The target was a flavin reductase family protein from Pseudomonadota: MRSHPTPADFPALFFRSALGRFPTGVTVITAEHPDAGTPLGLTISSFSSVSLEPPMVLWTLTHTAASLSAFKKLDRYVIHVLSASQVDLARRFAKGPQAERFTGLALERAPNGTLMLADTHCAAWFECHNTQRHEAGDHTIFVGQVEHCHRQLLSPLIYHAGDFELTPGSEPLSRN

The starting binder was a nanobody: EVQLVESGGGLVQAGGSLRLSCVASGIISDDNYMAWYRQPPGNERDWVATIWKDSIKYADSVKGRFTVSRDNAKNTLYLQMNSLEPEDTATYYCWDILRNIWGQGTLVTVSS

A model of the two together, with the target as the first chain:
């Protein structure tokens, strides 16, 4: 009996397509660079709940991300759960230089002082203090305890099969 | 359209001081999220200092020698540089982060 995993018998692209069958929400995570104080932000679809008591969440970041070294040093961030109206925001924070991601956006500080987007129409946000980091293959897992949160009853943005979709069960409505 | 113009650069001997100015053609207030960067000859831009509201942060290499300040009445961001070293030789840029506007830069040369 093997005590180690059997090597994969499928290519990475097939694995990604299989993962894509599981729809997720979409988040934008913001923080202040620990050394420079400049804003950091990125789109993450790997957000998940962990615990209710204490309130904990997790997310993962690829080792190729330019912001990885900063997130390994900082302990505070805000996770914004995007609403269906925020597709452009999700695309904006998925790539490009950090400063350009924030151009034209207002910022504020969450109740414990963590940098966050101001006046957004997000479905929820979580002000987190990161308590654990775990290496797992080509990603780092970040586990945060939620200190403050807020929610609005808005249709969330869905990421499915590599694309953004409306909330399940909703039909697009014409509005004047 | 808002522009940023740096000035105050020049040649100075080691141990000397310079004050750089970054003048905006529009309003600068405490809500402007701004930074100073520098680009040594043949190198990438390095972060120097950031100011937003009451928060000011400095790179370790300049801490205690450089001071950022802002004069909102003059729409000007300042960088006071004291105890200059040859390693401080660079083109210095100011940056309005949220507007994503860079100045054209001002050259500081520190001779030994």

The site combined a target loop and its flanking strands, around P34 to P39, with a stretch from the helical A99 to the strand residue R109. Nanobody Y33, W47, T50 and K57 met the first region, CDR2's W52 lay against R109, and CDR3's W95, I97 and L98 touched target A99, P39 and L107, respectively. Numbering is sequential along each chain, without antibody conventions. All structures and effects described here were computed, not measured.

## Y33E

Binder Y33, in CDR1, packed against target G37 and hydrogen-bonded to its backbone. Compared with the parent sequence, the glutamate mutant was predicted to bind far more weakly and was dropped. It had no reliable pose. Losing the ring while bringing a negative charge near target E32 may have been responsible.

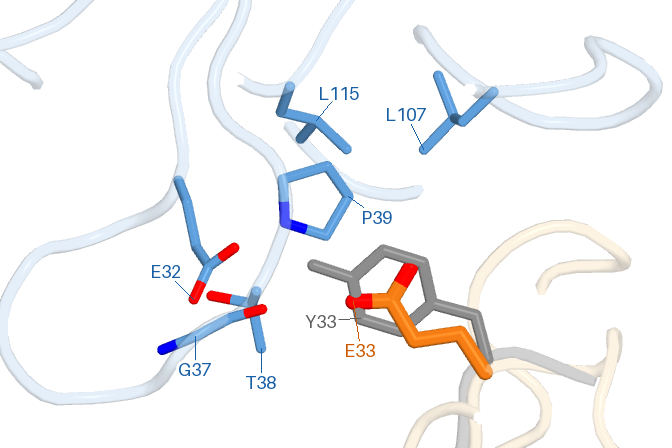
Y33E on the parent's pose near target E32, G37 and P39, with the old side chain gray, the new one orange and target residues blue. Here and below, any dashes link polar atoms that lie close in one sampled model; some don't hold up in repeat predictions, and the text doesn't count them.

## N100P

Binder N100, in CDR3, only grazed target T103. Put simply, proline was expected to make the nanobody stick far less tightly, and the parent stayed. No convincing complex emerged. Proline restricts the backbone and lacks an amide hydrogen, either of which could have upset the loop.

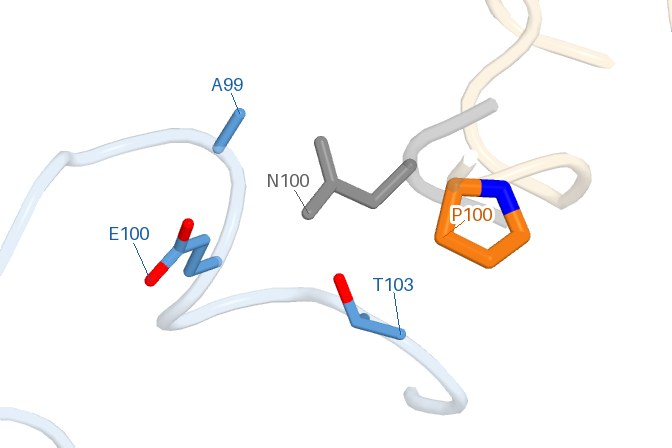
N100P on the parent's pose, near target A99 and T103.

## S55G and N100Q

Binder S55, in CDR2, had no steady target contact, and N100 had only its brush with T103. For this pair, the prediction was tighter binding, and the mutant became the parent sequence. G55 also made no lasting contact, but Q100 packed on target F102 and L105, and binder L98 gained a backbone hydrogen bond with target L107. Better seating of CDR3 seemed likely, although the two replacements were not separated.

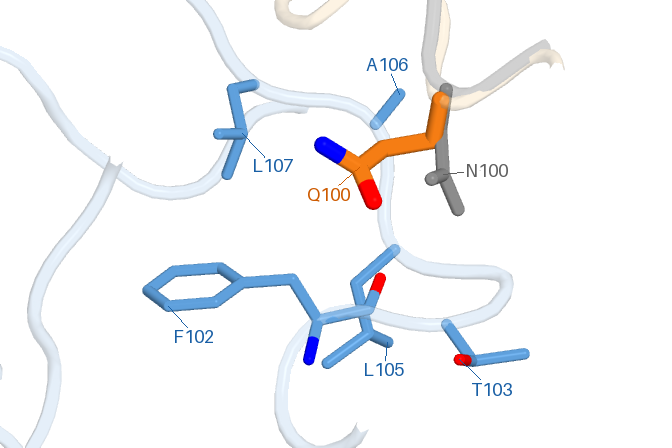
N100Q beside target F102 and L105, with the old binder laid onto the new pose.

## T50S and I97V

In CDR2, binder T50 hydrogen-bonded to the backbone of target A36 and packed on G37, while CDR3's I97 rested on target P39. Against the parent, this mutant was modelled as a far weaker binder and was set aside. It could not be placed with confidence. Each replacement removed one carbon, perhaps loosening the fit around the target loop, but either could have been at fault.

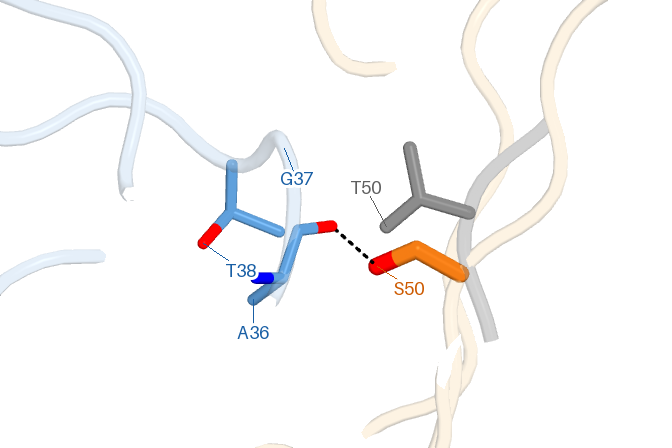
T50S beside target A36, G37 and T38.

## I56T and Q100N

Binder I56, in CDR2, made no consistent contact, whereas Q100 lay against target F102 and L105. The two replacements left the nanobody sticking far less tightly in the prediction, so neither was kept. No dependable pose was found. The shorter amide may have forfeited glutamine's packing, but the starting design had docked with N100, so the altered CDR2 may also have mattered.

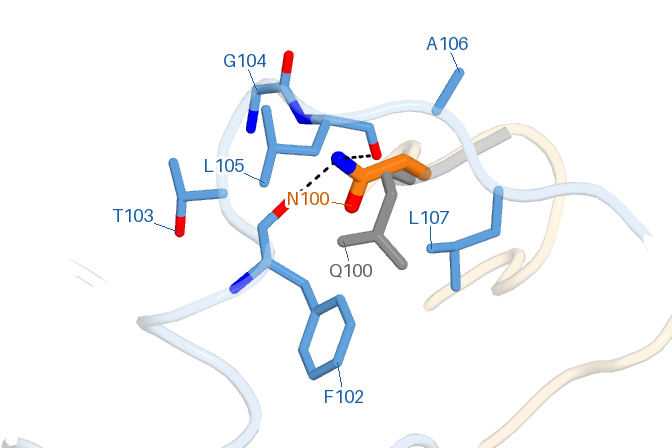
Q100N near target F102, T103 and L105.

## G55S and Q100G

Binder G55 had no steady partner, and Q100 still packed on target F102 and L105. Here the computed binding was far tighter, and this mutant became the parent sequence. G100 formed a backbone-to-backbone hydrogen bond with target G104, S55 made no steady contact, and binder K57 lost its packing on target D35.

With serine restored, the sequence differed from the start only by N100G, so the gain over the start belonged to glycine. Its small size and flexibility probably let the two backbones meet.

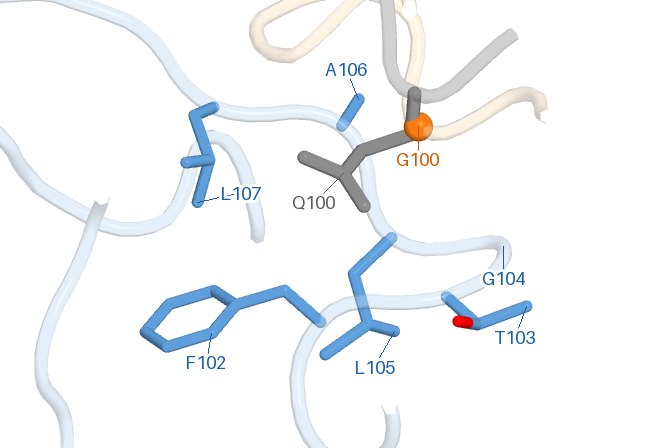
Q100G beside target F102 to L107.

## W95Y

Binder W95, in CDR3, now packed against target P39, A99 and F102. Relative to the parent, the tyrosine mutant was predicted to bind far more weakly and was discarded. Y95 only skimmed A99, and the pose shifted. Binder Y33 gained packing on target P39 and L107, and W52 on L107, but framework Y37 and W47 lost target T38, and Y37 also lost A99. A single ring apparently could not span the hydrophobic patch that the indole had covered.

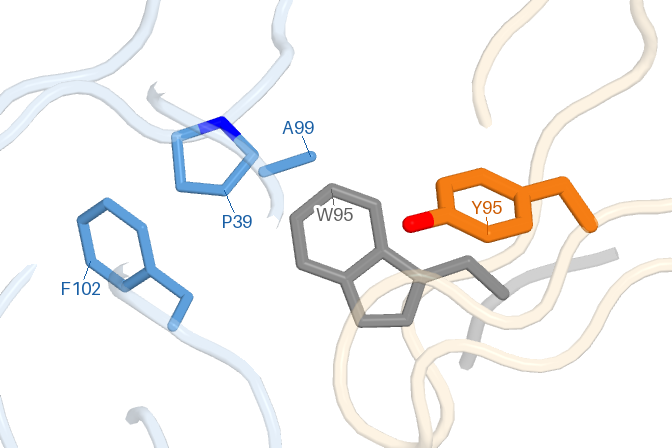
W95Y among target P39, A99 and F102.

## Y33Q and L98Y

Binder Y33 hydrogen-bonded to the backbone of target G37 and packed on G37, R109 and L115. Binder L98 held target L107 through both packing and a backbone hydrogen bond. In short, the mutant was expected to stick about as tightly as the parent, which was retained. Both backbone interactions survived, both new side chains hydrogen-bonded to R109, and Y98 packed on L115 instead of L107. The polar gains may have offset lost packing, though opposing effects of the two replacements could not be excluded.

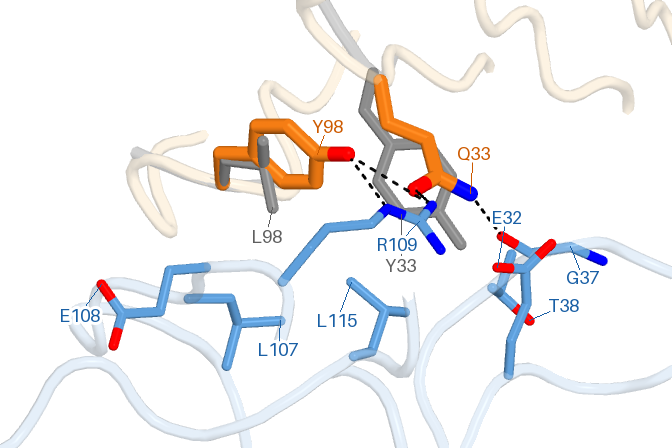
Y33Q and L98Y near target G37, L107, R109 and L115.

## Y33L

The same binder tyrosine, with its hydrogen bond to target G37 and its packing on G37, R109 and L115, was next replaced alone. The prediction for leucine was tighter binding, and it was carried into the parent sequence. L33 kept only the packing on L115, so the hydrogen bond was evidently dispensable. A compact nonpolar side chain may have suited that target leucine better, but the contacts alone did not explain the gain.

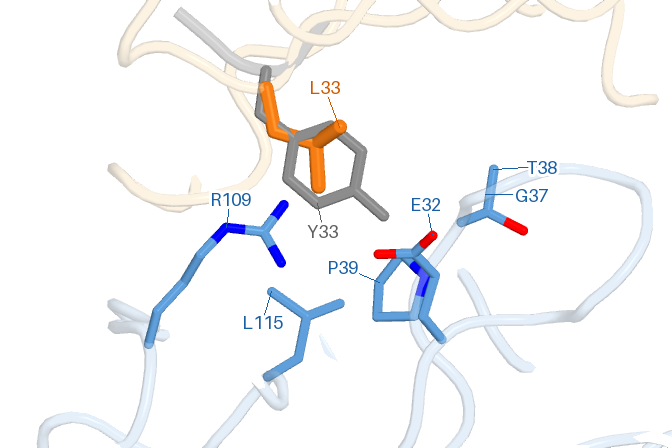
Y33L near target G37, R109 and L115.

## L98V

Binder L98 packed on target L107 while their backbones shared a hydrogen bond. Set against the parent, the valine mutant was computed to bind more weakly and was not kept. The hydrogen bond remained but the packing disappeared, probably because valine was too short to reach.

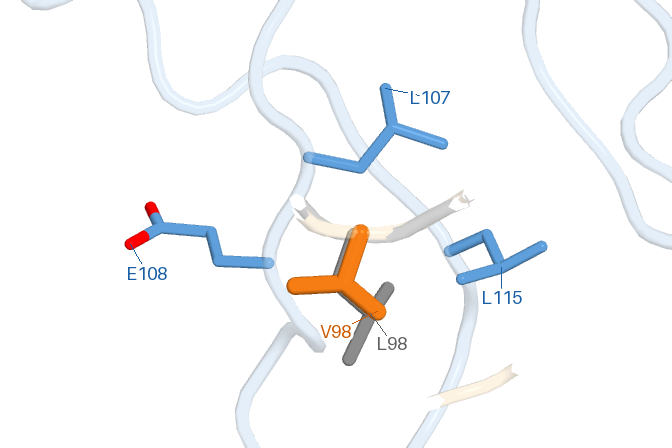
L98V beside target L107, E108 and L115.

## R99V

Binder R99, in CDR3, made only glancing contact with target L105 and A106. Valine made the nanobody stick far less tightly in the prediction, and arginine stayed. The mutant had no credible pose, which such marginal contacts did not explain. A beta-branched residue might have distorted the loop between L98 and G100, or the charge might have mattered.

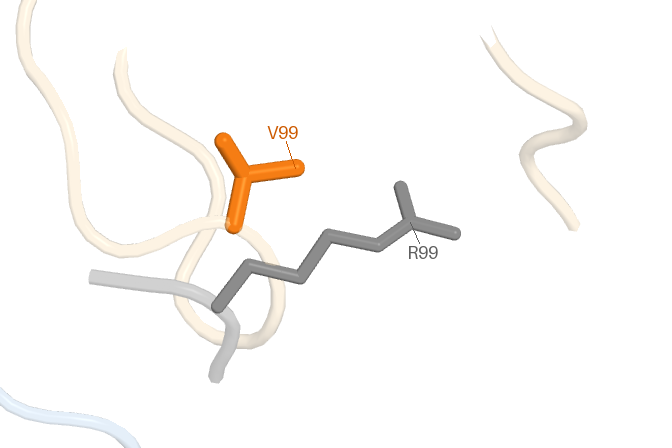
R99V on the parent's pose, with no target residue close enough to be drawn.

## G100R

Binder G100 hydrogen-bonded to target G104, backbone to backbone. With arginine there, the modelled binding was far looser, and the parent was unchanged. No trustworthy complex formed. Glutamine had been accommodated earlier, so the trouble may have been arginine's greater length, or its charge near target R92 and R101, on top of losing glycine's close approach.

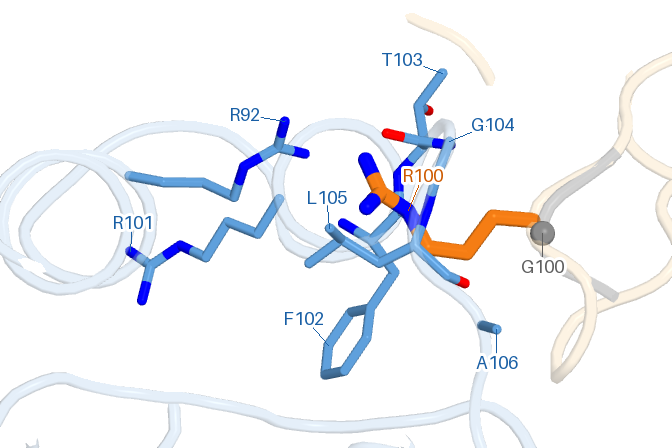
G100R on the parent's pose, near target R92, R101 and G104.

## T50V and I97L

Binder T50 still gripped target A36 and G37, and I97 still lay on P39. Compared with the parent, this mutant was expected to bind far more weakly and was dropped. Its placement was uncertain. Valine lacked the hydroxyl for hydrogen bonding to A36, and leucine moved the side-chain branch facing P39. Together with the earlier pair, this suggested a demanding fit at one or both positions.

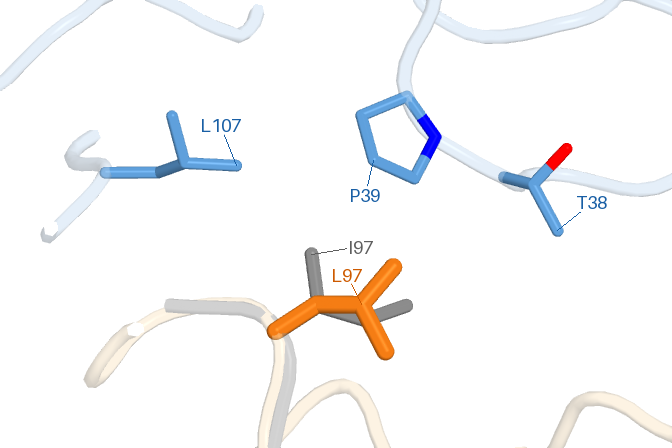
I97L near target T38, P39 and L107.

## L33T and L98K

Binder L33 packed on target L115, and L98 both packed on L107 and bonded to its backbone. Put plainly, these replacements were predicted to loosen the nanobody's hold, and both leucines stayed. T33 hydrogen-bonded to target R109 and K98 kept the backbone bond, but both packing contacts vanished. The new polar contact apparently did not compensate, though the cost could not be divided between the positions.

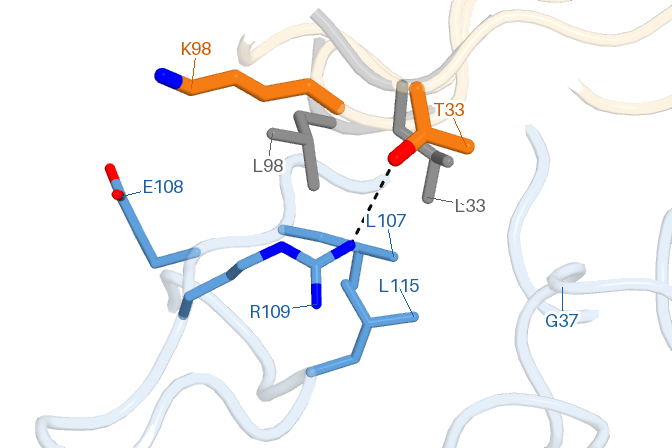
L33T and L98K near target L107, R109 and L115.

## K53R and G100N

Binder K53, in CDR2, had no steady contact, and G100 had its backbone bond to target G104. For this combination, the computed binding was far looser, so the parent stood. R53 made no steady contact either. N100 packed on target L105 and hydrogen-bonded to the backbones of F102 and L105, but the G104 bond was gone. Binder W95 also lost target F102, and framework W102 lost its packing and hydrogen bond with target T103. Asparagine probably displaced its neighbors, consistent with glycine's earlier advantage, although K53R was not tested alone.

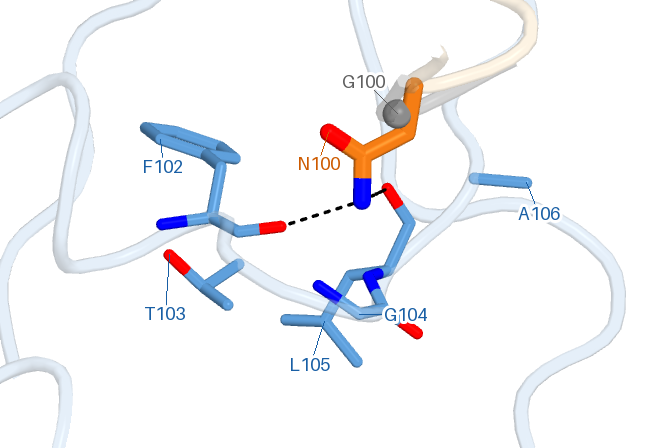
G100N beside target F102, G104 and L105.

## What the target favors

The best design carried Y33L and N100G and was predicted to bind far more tightly than the start, with a confidently modelled interface: EVQLVESGGGLVQAGGSLRLSCVASGIISDDNLMAWYRQPPGNERDWVATIWKDSIKYADSVKGRFTVSRDNAKNTLYLQMNSLEPEDTATYYCWDILRGIWGQGTLVTVSS

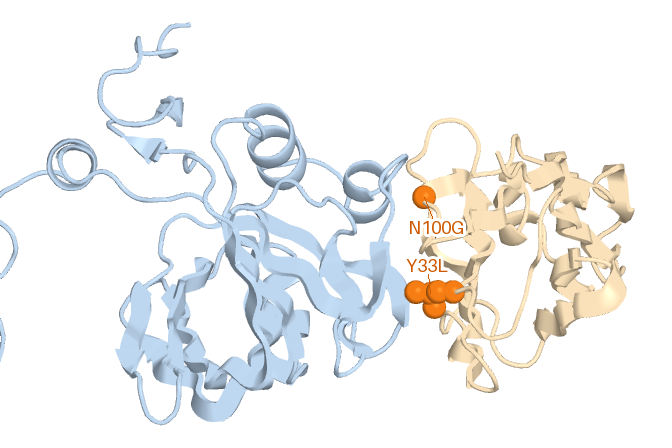
The final complex, with the target pale blue, the binder pale orange and the side chains that differ from the start as orange spheres.

The predictions favor hydrophobic packing combined with close backbone pairing. In the binder, that means tryptophan at 95 across target P39, A99 and F102, leucine at 33 against L115, leucine at 98 packing and pairing with L107, and glycine at 100 to meet G104. They also favor keeping T50's hydroxyl at target A36 and I97's shape against P39, although these were only changed together, and keeping R99 despite its sparse contacts. Binder Y37, W47, W52, K57 and W102 completed the interface but were never varied.

The replacements to avoid, on these predictions, are glutamate at 33, tyrosine at 95, valine at 98 or 99, and proline, arginine or a return to asparagine at 100. Mutants that traded packing for hydrogen bonds to target R109 brought no predicted gain.